The target is a DUF3630 domain-containing protein from Sphingomonas.

Target sequence: MAAFGHIEDVQSSPQFGNSGPDGWAFTFWGSATCDEEVHRRLIESVAALSPDTDLLLPKWIAGEDCIEGSMIWKGARVWVWLETVLNLTSFWSEDRASIDSLRAATLHLARAV

Starting minibinder: DRVRELLRELRELIAEAERFATTPRERYAAARYISRSFRRRRRGFSPEEKEELKGERRELYRDFLQR

The two are predicted to dock like this:
Amino acid sequence: MAAFGHIEDVQSSPQFGNSGPDGWAFTFWGSATCDEEVHRRLIESVAALSPDTDLLLPKWIAGEDCIEGSMIWKGARVWVWLETVLNLTSFWSEDRASIDSLRAATLHLARAV
Amino acid sequence: DRVRELLRELRELIAEAERFATTPRERYAAARYISRSFRRRRRGFSPEEKEELKGERRELYRDFLQR
């Protein structure tokens, strides 16, 4: 039984639906039993694969349903968007190669959980 | 009250989306679109109202996405 029911291909888009220049993103959607803690563990596990990731992921605030964080992956800034209502995590970066690499690493770890 | 009214509107939007979004990809896209619009409409609600709204919203999206 997988914690994540749907993992999107990398797509070109503005950062998390904002107005702005296009970058590259992919999204993990949790299964029915997946909660915020599972998403956080995945993000932390990916960041832990390298000592230089500089992960910043704020704590959840009651009443709020979105958390925006960031990390460094393969030398590029990657932004992280966690939505507790929709049960998803998205990664976005201007650097396509970093996003491709991050998706591969994240996908490998998501299959282990 | 305004929590109940917004939840009614959300149920209507999801019911409409169920008619057109028949693949998982389409359902995820619809949910993301609806949620973005809905997030803006709850600005100014009290923390208690937002928490009540959040619980009900989670259930509705979960049900929609599992079909």

None of these binders was made or tested, so every structure and outcome here is a computed prediction.

Trial 1 was R32F+Q66V: predicted binding deteriorated versus the running best, at this point the starting design. The binder's R32, on helix 2, had formed a salt bridge with the target's E8 and a hydrogen bond to its T27, while Q66, on helix 3, only grazed the target's A32. The variant could not be placed reliably. Phenylalanine can make neither of arginine's polar bonds, a plausible cause, though the swaps were not separated.

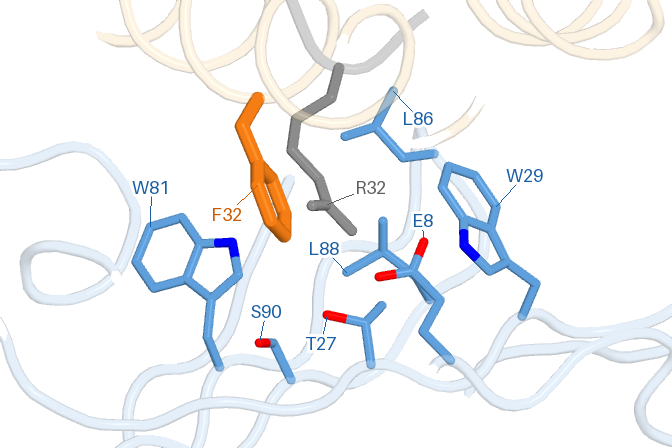
R32F near the target's E8, T27 and W29, with the old side chain in gray, the new one in orange and target residues in blue. In every panel, a dashed line is a polar contact in that particular model; the text follows the consensus of the predictions, so the two can differ.

In trial 2, the binder bearing L65Q was predicted to engage the target far less tightly than the running best did. Its L65, near the end of helix 3, had rested against the target's W29, and with glutamine no dependable pose emerged. A polar amide is probably a poor substitute for leucine against that broad aromatic ring.

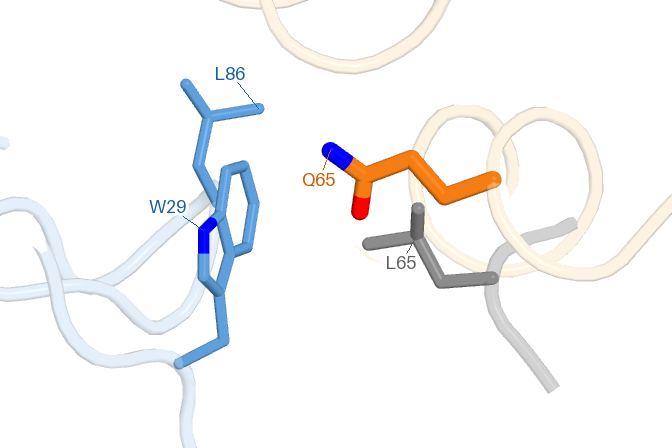
L65Q beside the target's W29 and L86.

Under R42L+K54Y+Q66D, in trial 3, computed affinity went down. The binder's R42 had formed salt bridges with the target's E64 and D65 and a hydrogen bond to the G63 backbone. K54 had lain against W60 and V85 in the target and bonded to T84 and the E64 backbone. In the shifted pose, the new tyrosine met the target's A32 instead, and neither L42 nor D66 found a stable partner. Removing positive charge beside an acidic loop likely hurt.

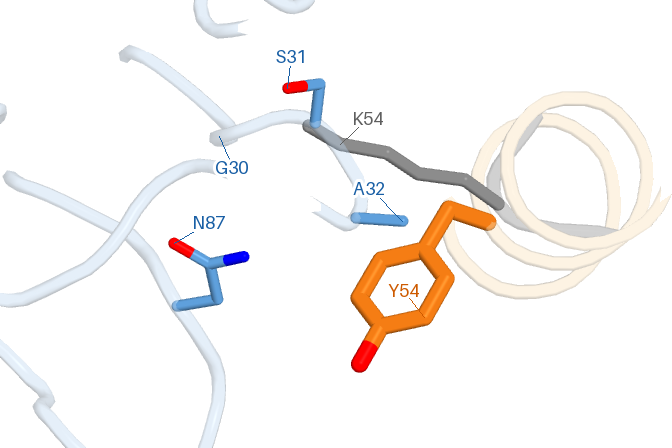
K54Y near the target's G30, S31, A32 and N87, with the old binder overlaid on the new pose.

Trial 4 put Y28K on the binder, leaving predicted binding about flat against the running best. The tyrosine, on helix 2, had touched the target's H6 and W29, whereas lysine reached only W29. Its long carbon chain may cover enough of the tryptophan to make a ring unnecessary here. The swap was not kept.

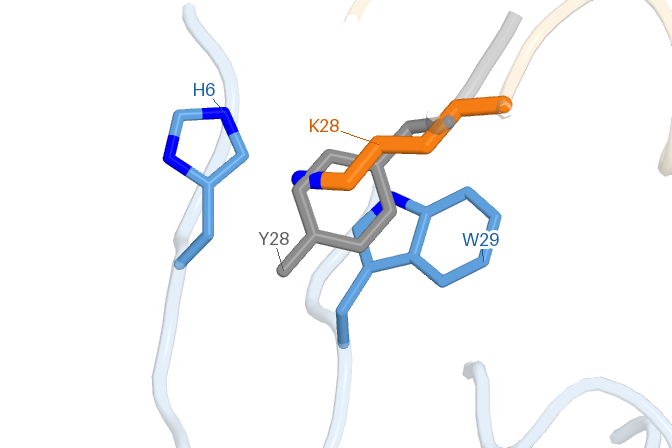
Y28K beside the target's H6 and W29.

Trial 5 was Y28F+L65P: modelled binding fell below the running best. The binder's F28 retained the target's W29 but not H6, and P65 no longer held W29 at all. The binder shifted, gaining some contacts along helix 2 while losing hydrogen bonds from its R42 and K54. Proline, which also disrupts helices, is the likelier culprit, since lysine at 28 had given up H6 without evident cost.

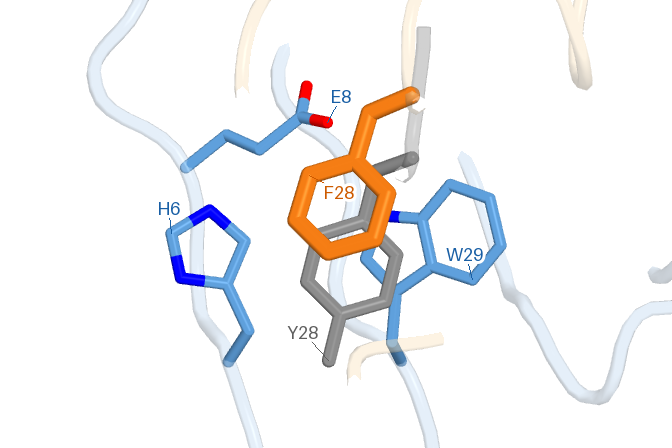
Y28F with the target's H6, E8 and W29.

In trial 6, the binder bearing Q66F was expected to engage the target about as tightly as the running best did. Where glutamine had brushed the target's A32, phenylalanine settled against S31 and A32. Meanwhile, the binder's K54 let go of the target's T84 and V85, perhaps cancelling any benefit. Glutamine stayed.

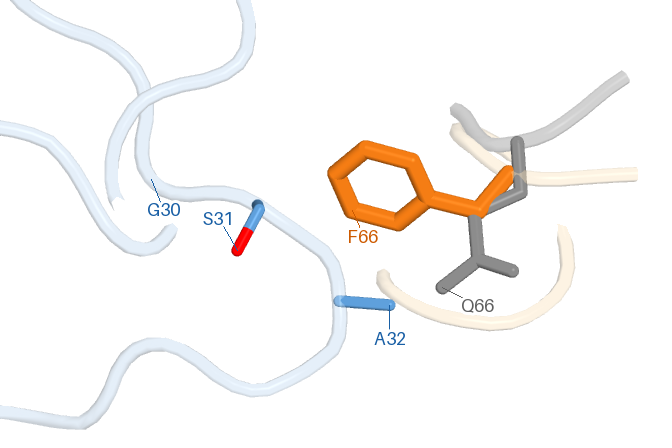
Q66F next to the target's G30, S31 and A32.

Under L65I, in trial 7, predicted affinity dropped. Isoleucine still lay against the target's W29, although the binder's K54 lost its hydrogen bond to the target's E64 backbone. The contacts explain little here. Isoleucine branches closer to the backbone than leucine, and may suit the helix or the ring less well.

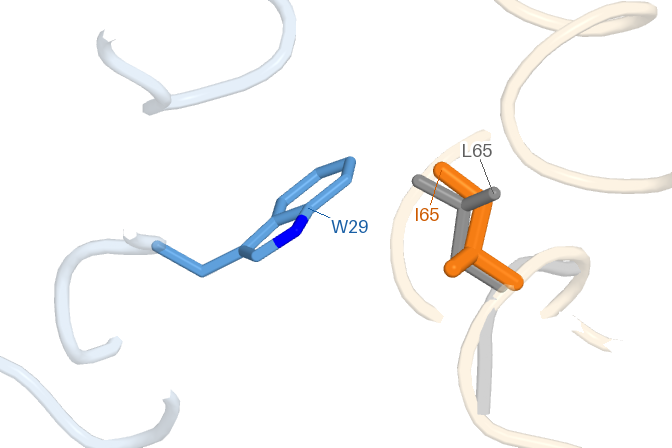
L65I at the target's W29, with the old binder superimposed on the new pose.

Trial 8 put K50E+Y61H+R62N on the binder, and computed binding was sharply down. On helix 3, K50 had paired with the target's E64, Y61 had covered its V85 and L86, and R62 had leaned on its A32. No trustworthy pose remained. A charge reversal beside an acid and a smaller, more polar ring on a hydrophobic patch could each do damage, but their shares are unknown.

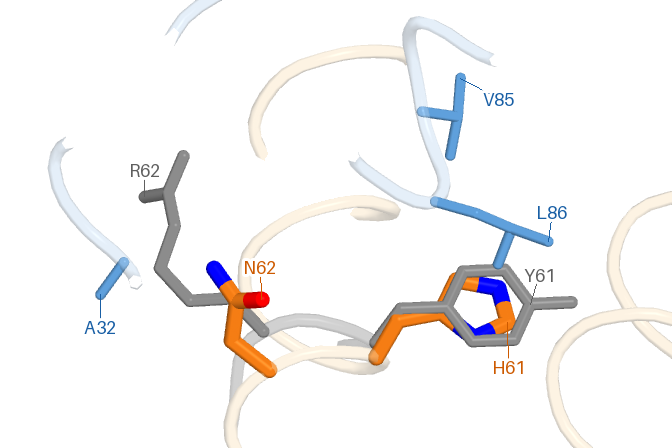
Y61H and R62N near the target's A32, V85 and L86.

Trial 9 was S35D+P47V: predicted binding improved, and this became the running best. The binder's P47, on helix 3, had no lasting partner, but valine reached the target's A62. On helix 2, D35 kept serine's contact with the target's L86 while bringing a negative charge close to its D65 and E83. The new hydrophobic contact may have outweighed that repulsion and a few contacts lost elsewhere, though neither swap was tried alone.

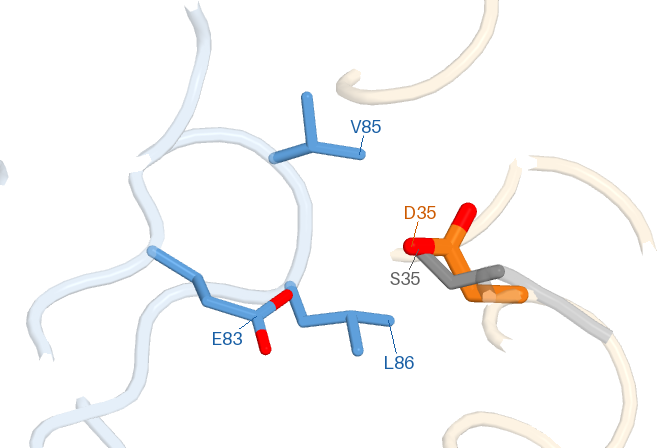
S35D beside the target's E83, V85 and L86.

In trial 10, the binder bearing L65G was predicted to hold the target much less tightly than the running best did. Glycine left no side chain to meet the target's W29, and the binder's R32 also lost its bonds to the target's E8 and T27. Along with the earlier swaps at 65, this suggests that leucine's size and shape help seat the wider interface.

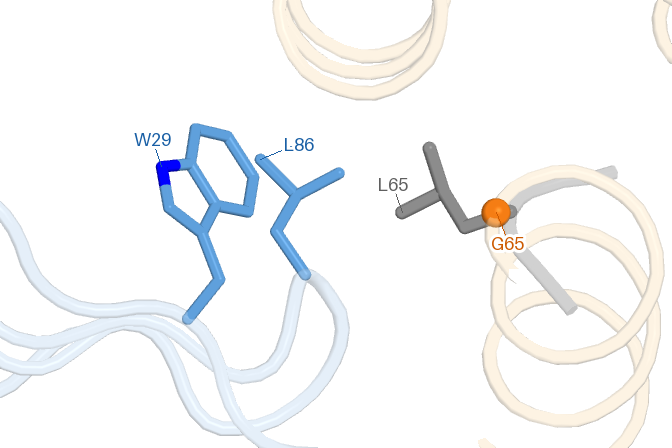
L65G with the target's W29 and L86.

Under R57Y, in trial 11, modelled affinity fell steeply. The binder's R57, midway along helix 3, had formed a salt bridge with the target's D65 while lying against its V85. Tyrosine preserved only the V85 contact, and the binder's E51 also slipped off the target's W60. The charge pair seems to be what a neutral ring could not replace.

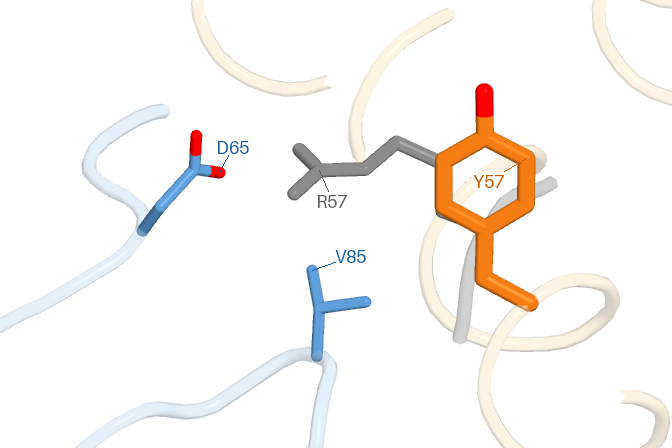
R57Y beside the target's D65 and V85.

Trial 12 put R36Q+K50R+K54E on the binder, with predicted binding down against the running best. Its R50 gained a salt bridge to the target's E64, and Q36 gave up only a faint touch on the target's G17. But E54 kept just the target's W60, losing lysine's contacts with D65, V85 and the E64 backbone. An acid facing this acidic loop is the natural suspect, although it was not tested alone.

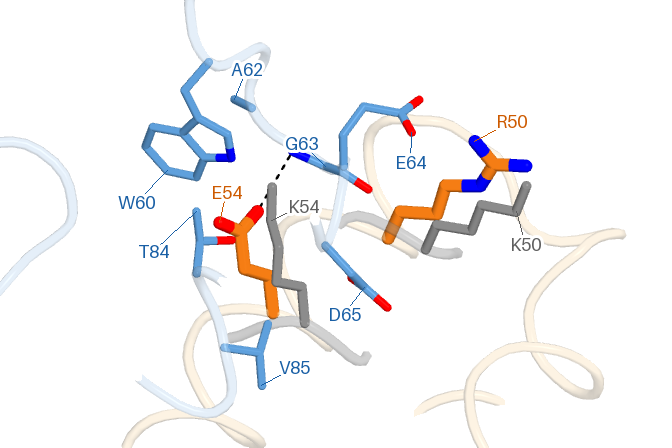
K54E and K50R along the target's W60, G63, E64, D65 and V85.

Trial 13 was Y28R: computed binding improved, and arginine joined S35D+P47V in the running best. Like tyrosine, it lay against the target's H6 and W29, but it added a hydrogen bond to H6 and a salt bridge to E8. Lysine had made neither bond in the starting design, so arginine's reach and flat, hydrogen-bonding tip probably mattered more than charge alone.

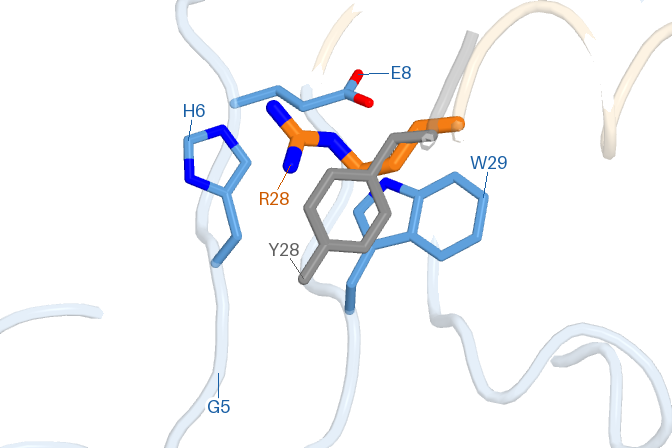
Y28R among the target's H6, E8 and W29.

In trial 14, the binder bearing R28Y+R32L was expected to engage the target far less tightly than the running best did. The restored tyrosine touched the target's H6 and W29 without arginine's polar bonds. Leucine at 32 lost the target's E8 and T27 and only skimmed its L86. Neither position now paired with E8, which may account for the size of the drop.

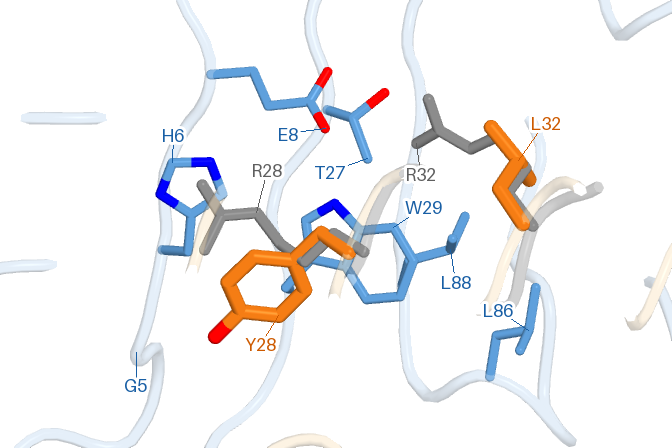
R32L and R28Y near the target's H6, E8, T27, W29 and L86.

Under R32F+K54Y+R58K, in trial 15, predicted affinity went down heavily. The binder's F32 traded the target's E8 and T27 for a hydrophobic cluster of F16, W81, L86 and L88. Y54 lost the bond to the target's E64 backbone but gained one to T84, while K58 gave up arginine's bond to the T84 backbone. The extra packing evidently did not make up for the losses, though blame cannot be pinned on one swap.

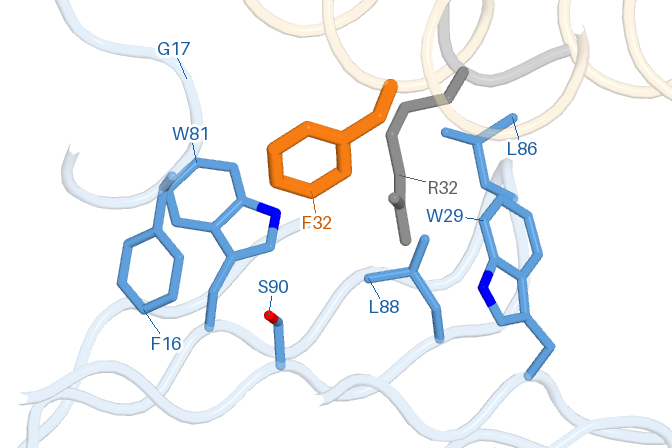
R32F among the target's F16, W81, L86 and L88.

Trial 16 put R39D+E51F on the binder, and modelled binding was down. Its R39, on helix 2, had touched the target's C66 and paired with E83, whereas aspartate made no lasting contact. E51, on helix 3, had hydrogen-bonded to the target's G63 backbone, which phenylalanine merely brushed. Either the lost bonds or the added negative charge near an acidic surface could be responsible.

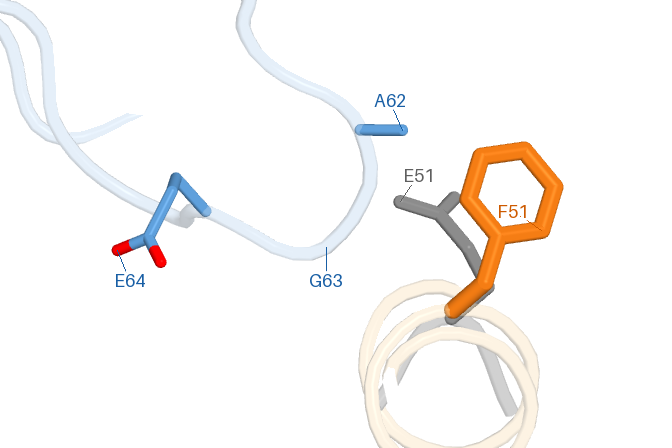
E51F beside the target's A62, G63 and E64.

Trial 17 was D35Y+R39M+K54R: predicted binding rose above the running best, and all three swaps were carried forward. The binder's D35 had crowded the target's D65 and E83 with like charge. Tyrosine hydrogen-bonded to both and spread across V85 and L86. R54 exchanged lysine's contacts for the target's W60 and a hydrogen bond to T84, and M39 had no stable partner, so the old salt bridge to E83 was dispensable in this setting. Tyrosine offers the clearest explanation, but was not isolated.

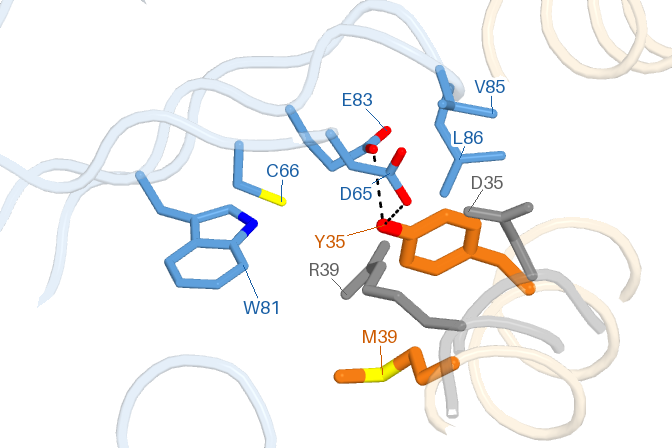
D35Y and R39M around the target's D65, C66, E83, V85 and L86.

In trial 18, the binder bearing R57H was predicted to bind much less tightly than the running best did. Histidine, shorter and mostly uncharged, stayed on the target's V85 but lost the salt bridge to D65. Tyrosine had done the same, strengthening the inference that this position needs a long, positive side chain.

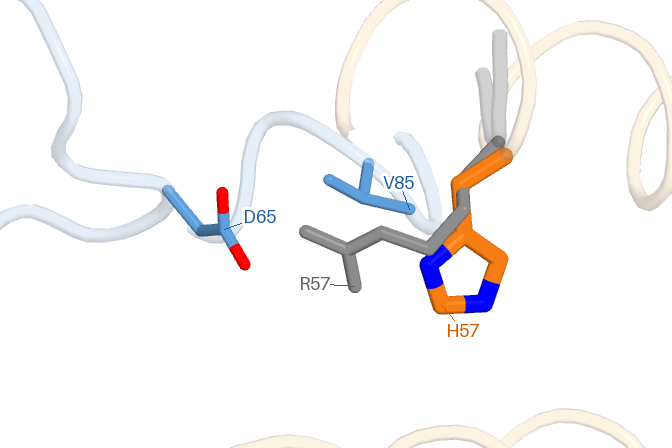
R57H beside the target's D65 and V85.

Under Y35E+R42K+E51Q, in trial 19, computed affinity fell a long way. The binder's E35 replaced tyrosine's hydrogen bonds with like charge beside the target's D65 and E83. K42 kept the salt bridge to D65, but both it and Q51 lost their predecessors' bonds to the target's G63 backbone. Since an acid at 35 had been tolerated earlier, losing tyrosine and those backbone bonds may matter as much as repulsion.

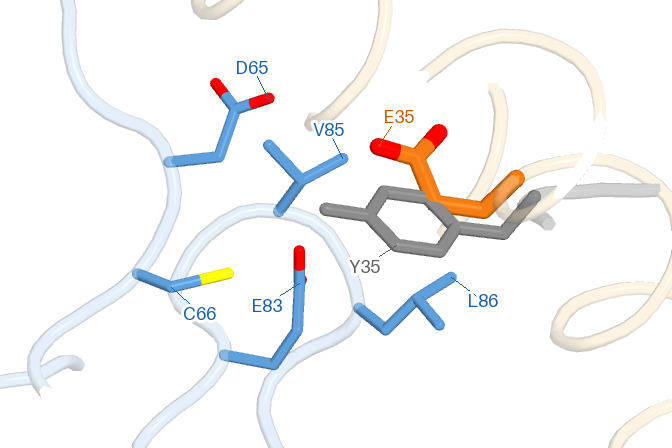
Y35E near the target's D65, E83, V85 and L86.

The best design overall came from trial 17. It carried Y28R+S35Y+R39M+P47V+K54R and was predicted to bind far better than the start, with a confidently modelled interface.

Final minibinder: DRVRELLRELRELIAEAERFATTPRERRAAARYIYRSFMRRRRGFSVEEKEELRGERRELYRDFLQR

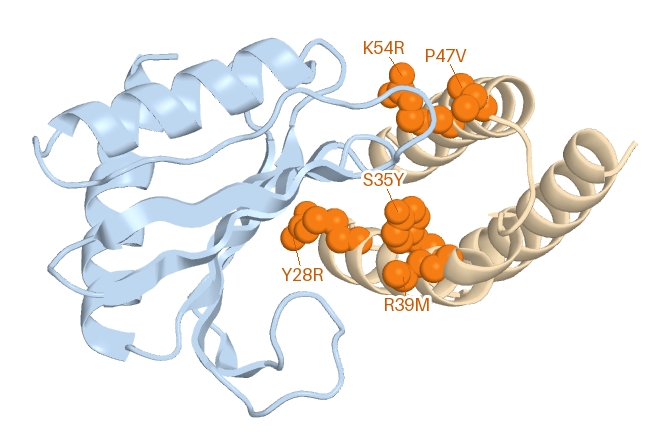
The final complex, with the target in pale blue, the binder in pale orange and side chains that differ from the start as orange spheres.

For this target, the predictions favor long, positive side chains facing its acids, with well-fitted packing alongside. Single swaps give the firmest evidence: arginine at binder position 57 for the target's D65, leucine at 65 for W29, and arginine at 28 for H6 and W29. The salt bridge from R28 to the target's E8 did not persist in the final model, where the binder's R32 held E8 and T27. Every trial that replaced R32 lowered predicted binding, though always alongside other swaps.

Combined swaps also point to tyrosine at binder position 35, bonding to the target's D65 and E83 while covering V85 and L86. They favor keeping the binder's R42 and E51 for the target's G63 backbone, R54 and R58 for T84, V47 for A62, and Y61 for V85 and L86.

The predictions argue against rings at binder position 57, replacing the leucine at 65 even with isoleucine, and hydrophobic residues at 32. More tentatively, they disfavor acids at 39, 50 and 54, or in place of the tyrosine at 35. Added contact alone was not enough: phenylalanine at 66 touched more of the target and brought no predicted gain.